Interviewer: What is the target, and where does the binder sit on it?

Designer: It is a SprT-like family protein from Carnobacterium. The binder, an antibody Fv, lies across a mostly helical surface and its adjoining loops. All structures and binding outcomes here are computed predictions, not laboratory measurements.

Interviewer: The target sequence is: MSYKSRKRKSEYRKKTQLFYNLVRQSREWAISQYGVKIDISIFLNSKKTDSLLKNNQSGYILSSSEDVPKKIVISKEFLEKNKPIDIQAIIQHEFLHYIGWKLDKGFDDGDEWFENQLARNLLYSNYNIFLNYALLS

The starting design is: VH: EVQLVQSGAEVKKPGASVKVSCKASGYIYLGSVFHWVRQAPGQGLEWIGGIGYNNGKTIYRRKFQGRVTMTADTSTSTVYMELSSLRSEDTAVYYCARMSLLALFYWGQGTLVTVSS VL: DVQVTQSPSSLSASVGDRVTITCRSSQSLSDKDGDNNLSWYLHKPGKAPQLLIYEASKRASGVPDRFSGSGSGTDFTLTISSLQPEDFATYYCMQLSKKPNTFGQGTKVEIK

Backbone model:
Amino acid sequence: MSYKSRKRKSEYRKKTQLFYNLVRQSREWAISQYGVKIDISIFLNSKKTDSLLKNNQSGYILSSSEDVPKKIVISKEFLEKNKPIDIQAIIQHEFLHYIGWKLDKGFDDGDEWFENQLARNLLYSNYNIFLNYALLS
Amino acid sequence: EVQLVQSGAEVKKPGASVKVSCKASGYIYLGSVFHWVRQAPGQGLEWIGGIGYNNGKTIYRRKFQGRVTMTADTSTSTVYMELSSLRSEDTAVYYCARMSLLALFYWGQGTLVTVSS
Amino acid sequence: DVQVTQSPSSLSASVGDRVTITCRSSQSLSDKDGDNNLSWYLHKPGKAPQLLIYEASKRASGVPDRFSGSGSGTDFTLTISSLQPEDFATYYCMQLSKKPNTFGQGTKVEIK
Repeated sequence: MSYKSRKRKSEYRKKTQLFYNLVRQSREWAISQYGVKIDISIFLNSKKTDSLLKNNQSGYILSSSEDVPKKIVISKEFLEKNKPIDIQAIIQHEFLHYIGWKLDKGFDDGDEWFENQLARNLLYSNYNIFLNYALLS
Repeated sequence: EVQLVQSGAEVKKPGASVKVSCKASGYIYLGSVFHWVRQAPGQGLEWIGGIGYNNGKTIYRRKFQGRVTMTADTSTSTVYMELSSLRSEDTAVYYCARMSLLALFYWGQGTLVTVSS
Repeated sequence: DVQVTQSPSSLSASVGDRVTITCRSSQSLSDKDGDNNLSWYLHKPGKAPQLLIYEASKRASGVPDRFSGSGSGTDFTLTISSLQPEDFATYYCMQLSKKPNTFGQGTKVEIK
């Protein structure tokens, strides 16, 4: 195994450890802010092997045919290319989908409850929908 | 157990700035949001703004926009609020609070800032 | 900005009395799902504020069951079923449904 290969493997292990630390801390955040335990699995998948990860997609939540959440997936490619702050924001964003579902709220991107939670937690919106521009100005 | 310990009382002249610190003891979960609230003598509680502990994103009440700066230092578990161009009306007790259950659950002990000539 | 107005501004009461404080919002605090992010705080001079009620009606951990919250939309109530000596304080409602977050002006509960 070459020096470059050992270095890349070491850097990947550090990023993976960071990811799981951020997931653990985000589970704690979900309990603290919403009283919700995130009790579904979170996976770190490559776009090369997961056909549900579209181009430009950082992650997704997978639901059954009855709209019951089954798992959350985060892109390995996103993890590798982005800062810890941005990784945290995506985890919290996906967790808010699950939290909203658990609490029987409007939990989709663009729904009033969901967008309000993004604002309350100082997170950016995928739709960039703000019911009141004064929230940011 | 979470405790928020604020810096001590300060006396300032009009036109000066003050920076109040709020140190959390114990664990701060990722994605915590801290708020700053003040109470002037004989007045009620007034929300100033908030800051995301890890991402540093801020939101300020409009009346403070341009005079307030909130920052966080995750290496010391400390958040800060700096208020500039102080006026006598800024005399108040300043509180930090950490959001939990979508409410201001944990509070610092307060910091008296007195603005006088 | 959402204005939140408390009533009364002050009251005098005896230990054992039922106390009711109201909070009225200039805009509905209900979202599409019917949730109201309104909280109630107790504040004594020289001490930090203490959370009593969150989400209009949910009691915070460690808060005695004599404290209860109710209401939705624009009208909210804090009730103390039997006032205790430690309950003489100023009470604030706060809305976190709309930005900027705003407090009511406070209600001072004094010993008669």

Numbering runs sequentially along each chain, and heavy or light marks a binder residue. Heavy Asn54, in CDR-H2, only grazes target Ile85 and Gln88. Could you help me understand how N54F affects recognition?

Designer: Predicted recognition improves, and this variant becomes the reference, the design to beat. The ring rests against target Pro84, Ile85 and Gln88. Covering that partly nonpolar patch plausibly helps in this setting.

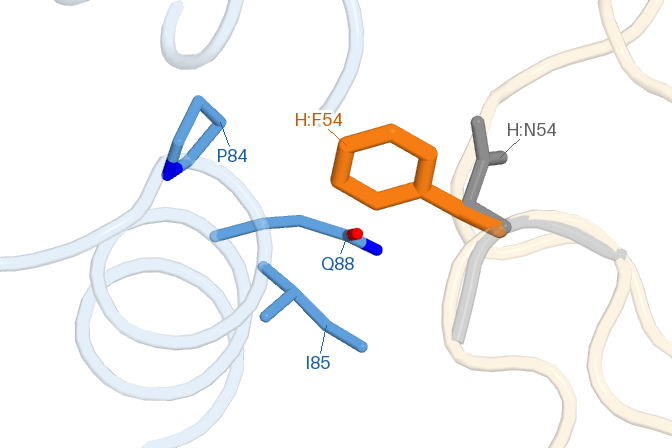
Heavy N54F beside target Pro84, Ile85 and Gln88, with the old side chain gray, the new one orange and target residues blue. Here and below, any dashes link polar atoms that lie close in one sampled model; a bond that most other predictions lack is treated as absent in the text.

Interviewer: Heavy F54A cuts that ring, with its contacts to target Pro84, Ile85 and Gln88, down to a methyl group. Does it improve binding, or is it a liability?

Designer: It is a predicted liability, so phenylalanine stays. No reliable bound arrangement emerges. Lost packing may contribute, though that need not hold for every small residue.

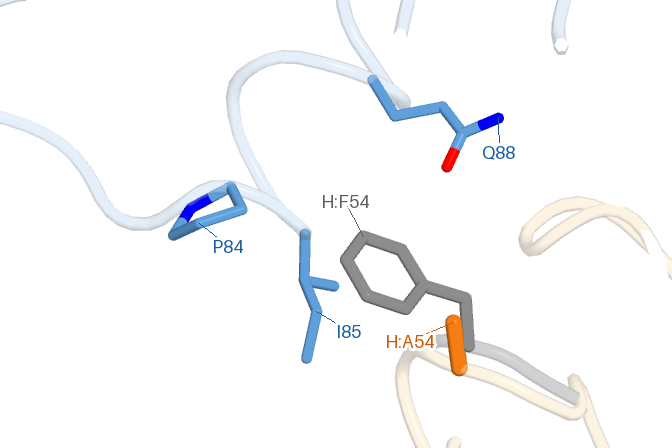
Heavy F54A with target Pro84, Ile85 and Gln88.

Interviewer: Heavy Ser100, in CDR-H3, hydrogen-bonds to both the backbone and side chain of target Ser32. Would S100L be worth keeping?

Designer: No, modelled binding declines, and serine stays. Leucine leans on target Ser32 but has no hydroxyl for those bonds. Heavy Phe54 also loses its packing against target Ile85 and Gln88, as does light Asp31 against target Glu112. Despite new contacts from neighbouring CDR-H3 residues, the branched side chain may shift the overall fit unfavorably.

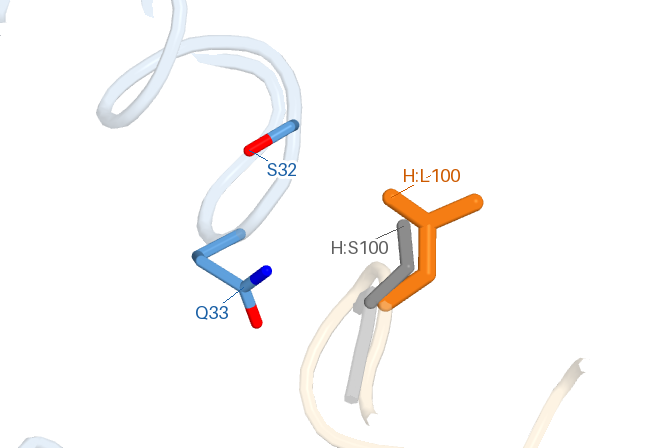
Heavy S100L with target Ser32 and Gln33.

Interviewer: Further along that loop, heavy Leu102 sits against target Tyr34. Would L102F make a stronger or a weaker candidate?

Designer: Far weaker, by the prediction, so leucine is retained. The variant cannot be placed on the target with confidence. My inference is that a broad, rigid ring does not fit the space leucine occupies.

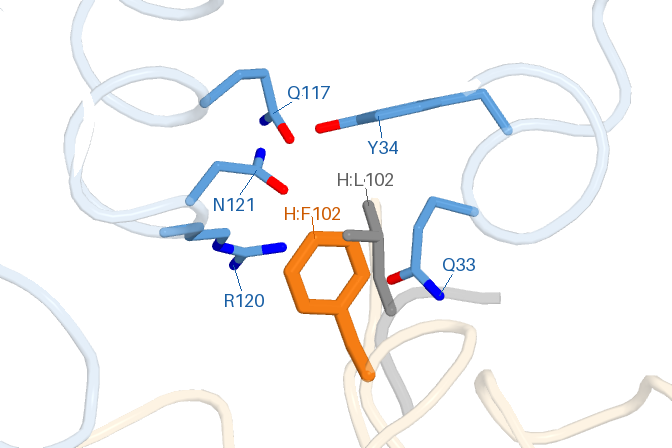
Heavy L102F with target Gln33, Tyr34, Gln117, Arg120 and Asn121.

Interviewer: Heavy Leu101 shares a backbone-to-backbone hydrogen bond with target Ser32. What does L101P do to recognition?

Designer: Predicted recognition suffers greatly, and the reference stands. There is no dependable complex to inspect. Proline lacks a backbone NH and restricts the chain's shape, so it probably disrupts this main-chain pairing.

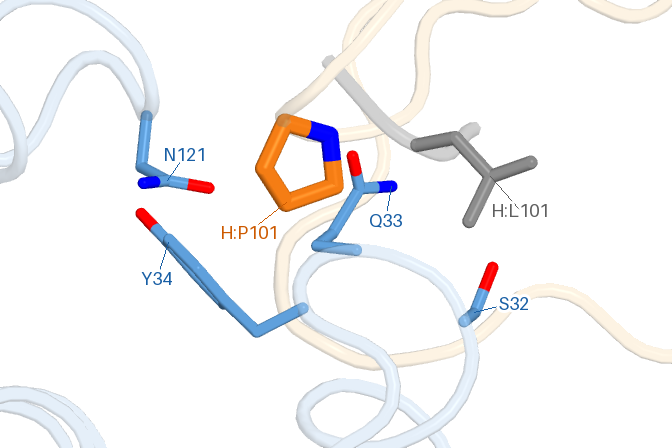
Heavy L101P, laid onto the reference's pose, with target Ser32, Gln33, Tyr34 and Asn121.

Interviewer: Light Lys99, in CDR-L3, just brushes target Ala119 and Arg120. Is K99F an improvement or a liability?

Designer: It improves computed binding and joins the reference. The ring lies against target Ala119 and Arg120, and heavy Met99 now meets that arginine too. The likely benefit is twofold: a positive charge near arginine disappears, and a flat nonpolar surface takes its place.

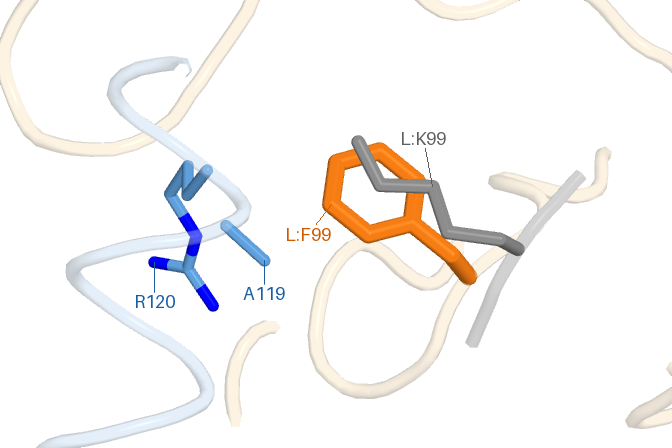
Light K99F with target Ala119 and Arg120.

Interviewer: In this reference, light Asp33 of CDR-L1 has only marginal contact with target Trp113. If D33S were adopted, would it be worth keeping?

Designer: Not especially; predicted binding barely changes, and aspartate stays. Serine hydrogen-bonds to the backbone of target Asp104 and rests on target Lys105. Those contacts bring no clear gain, suggesting that either small polar residue serves here.

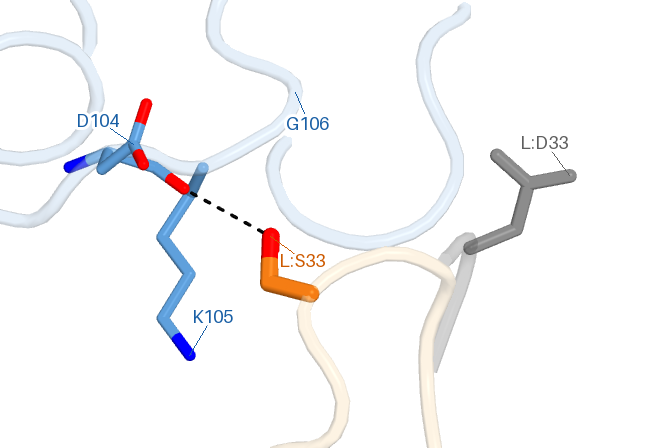
Light D33S, with the old binder laid onto the new pose, near target Asp104, Lys105 and Gly106.

Interviewer: The backbone of light Leu96, in CDR-L3, hydrogen-bonds to target Arg120. Is the L96P variant a stronger or a weaker candidate?

Designer: It is expected to be much weaker, and is set aside. No trustworthy placement emerges, so the cause is uncertain. Proline may bend the backbone away from the arginine, or the loop may need leucine's bulk for support.

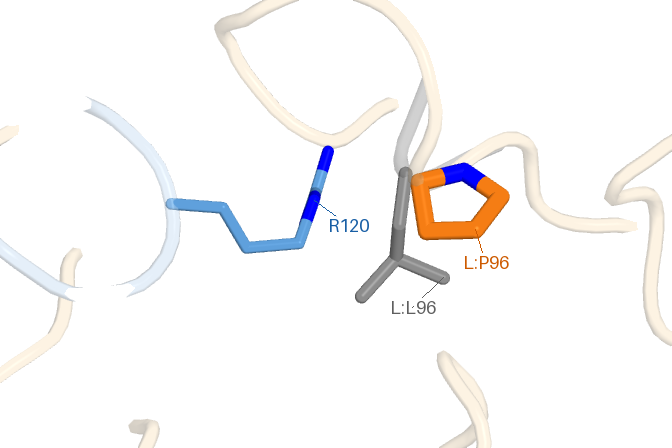
Light L96P with target Arg120.

Interviewer: Heavy Tyr29, in CDR-H1, lies across target Glu28, Trp29 and Ser32. How does Y29P affect recognition?

Designer: Recognition is predicted to improve, making this the new reference. Yet proline keeps no consistent contact with the target here, so the contacts do not explain the gain. It may stiffen the loop in a useful shape.

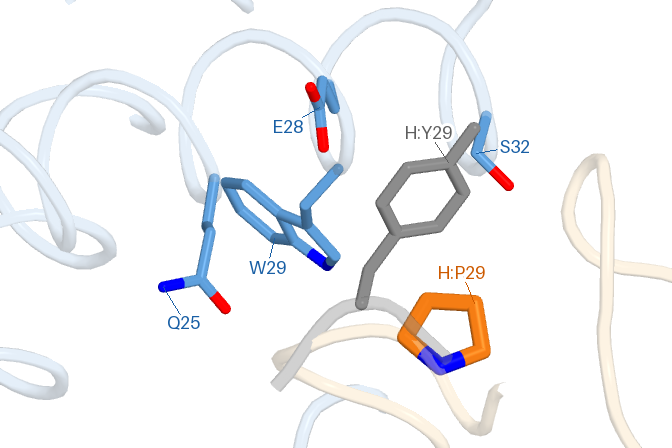
Heavy Y29P with target Gln25, Glu28, Trp29 and Ser32.

Interviewer: Heavy Met99, in CDR-H3, rests against target Gln33 and Arg120. Does M99V help binding or hinder it?

Designer: Neither; it is neutral in the prediction and is not carried forward. Valine gives up that packing, while its backbone hydrogen-bonds to target Gln33. Methionine's long nonpolar side chain therefore seems replaceable.

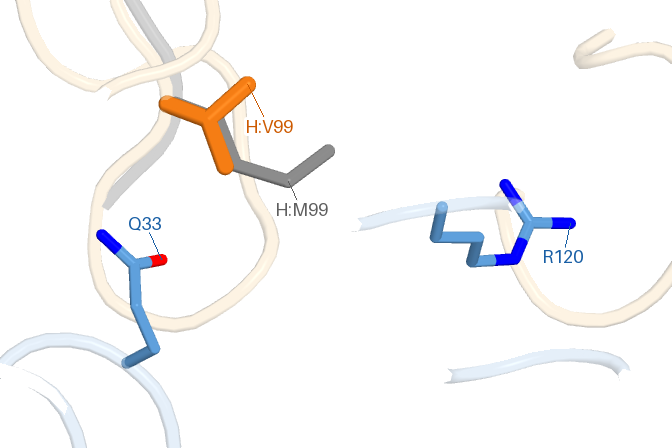
Heavy M99V with target Gln33 and Arg120.

Interviewer: Heavy Ser100 only skims target Ser32 and Gln33 in the current reference. Would S100M be worth adopting?

Designer: Not especially; modelled binding hardly moves, so serine remains. Methionine skims the same residues. Elsewhere, heavy Gln65 meets target Leu135, while light Asp31 comes near the like charge of target Glu112. Flexible methionine may fit more easily than branched leucine, although the two are compared with different references.

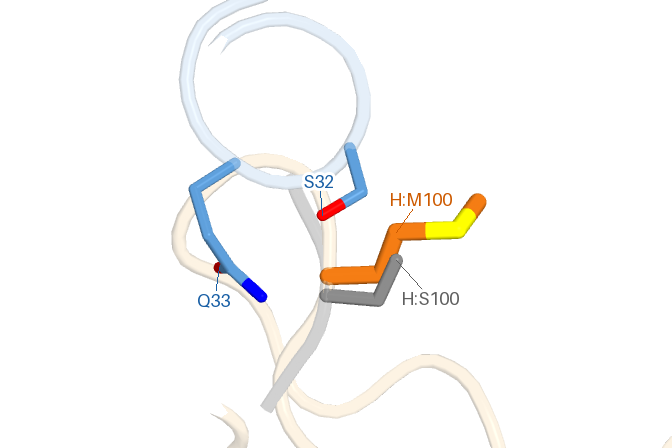
Heavy S100M with target Ser32 and Gln33.

Interviewer: Back at heavy Met99, against target Gln33 and Arg120, would M99E give a stronger or a weaker candidate?

Designer: Stronger, the prediction suggests, and it becomes the reference. Glutamate keeps the packing against target Gln33, hydrogen-bonds to it and forms a salt bridge with target Arg120. The backbone of light Lys32 also gains a hydrogen bond to target Glu112, and light Asp35 gains packing and a salt bridge with target Lys105. Since valine merely matches methionine, complementing the arginine's charge is the likely advantage.

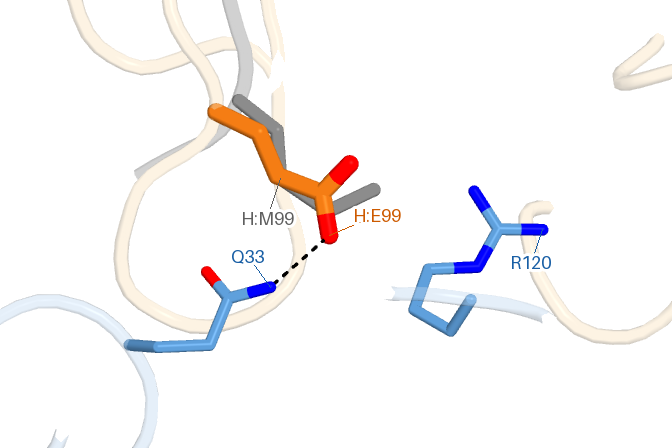
Heavy M99E with target Gln33 and Arg120.

Interviewer: Heavy Phe54 still covers target Pro84, Ile85 and Gln88. What is the effect of F54G on recognition?

Designer: Predicted recognition looks essentially the same, and phenylalanine is kept. Glycine scarcely reaches target Ile85, but heavy Asn55 now settles against it, while heavy Val33 loses its packing with target Leu122. Glycine's flexibility may allow an adjustment that alanine does not, or the substitutions adopted in between may make the ring less important.

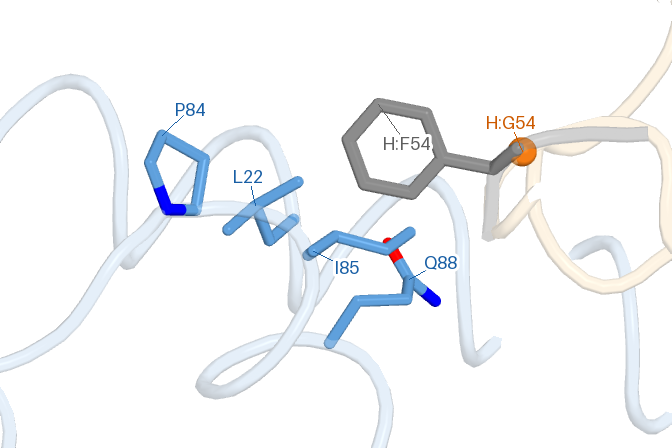
Heavy F54G with target Leu22, Pro84, Ile85 and Gln88.

Interviewer: Heavy Arg98, at the base of CDR-H3, makes glancing contact with target Ser32. Does R98K improve binding, or is it a liability?

Designer: Neither; it is computed to be neutral, and arginine stays. Lysine hydrogen-bonds to target Ser32. Heavy Tyr27 trades its hydrogen bond with target Glu28 for one with target Arg24 and leans on target Gln25, which also bonds to the backbone of heavy Leu30. With the charge preserved, this looks like a rearrangement without net benefit.

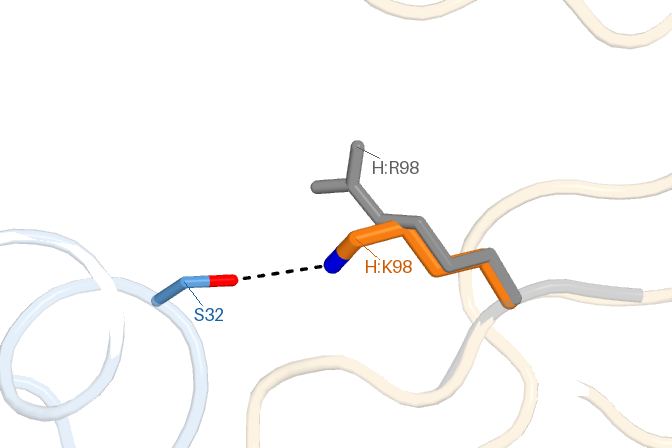
Heavy R98K with target Ser32.

Interviewer: Which design ranks best overall?

Designer: The one with heavy Y29P+N54F+M99E and light K99F. Its predicted binding is far better than the start's, and its interface is modelled with confidence. In this complex, heavy Pro29 does rest against target Glu28 and Trp29.

Its sequence is: VH: EVQLVQSGAEVKKPGASVKVSCKASGYIPLGSVFHWVRQAPGQGLEWIGGIGYFNGKTIYRRKFQGRVTMTADTSTSTVYMELSSLRSEDTAVYYCARESLLALFYWGQGTLVTVSS VL: DVQVTQSPSSLSASVGDRVTITCRSSQSLSDKDGDNNLSWYLHKPGKAPQLLIYEASKRASGVPDRFSGSGSGTDFTLTISSLQPEDFATYYCMQLSKFPNTFGQGTKVEIK

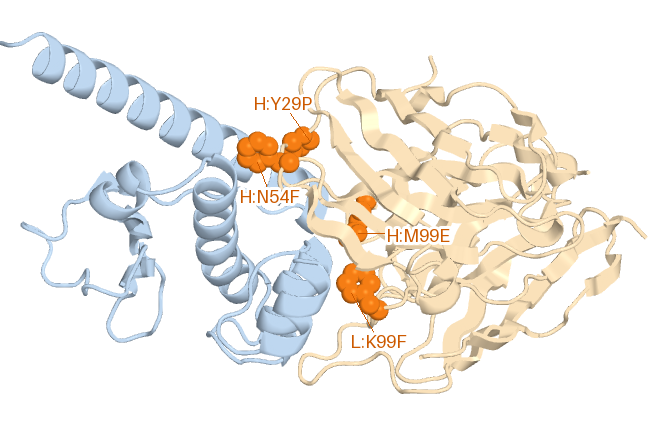
The whole final complex, with the target pale blue, the binder pale orange and side chains that differ from the start as orange spheres.

Interviewer: So what does this target want from a binder?

Designer: The predictions favor surrounding target Arg120 with an acidic side chain at heavy 99, an aromatic ring in place of lysine at light 99, and a backbone hydrogen bond from light Leu96. They also favor a close fit of CDR-H3 along target Ser32, Gln33 and Tyr34. That means serine at heavy 100, though methionine is tolerated, an intact backbone pairing at heavy Leu101, and leucine at heavy 102.

Around that core, proline is preferred to tyrosine at heavy 29. Phenylalanine at heavy 54 suits the patch around target Ile85, although glycine matches it in the best design. Light Asp35 pairs with target Lys105, but no variant isolates its contribution.

The predictions argue against alanine at heavy 54 and leucine at heavy 100, and most strongly against phenylalanine at heavy 102 and proline at heavy 101 or light 96, two positions where the backbone itself bonds to the target.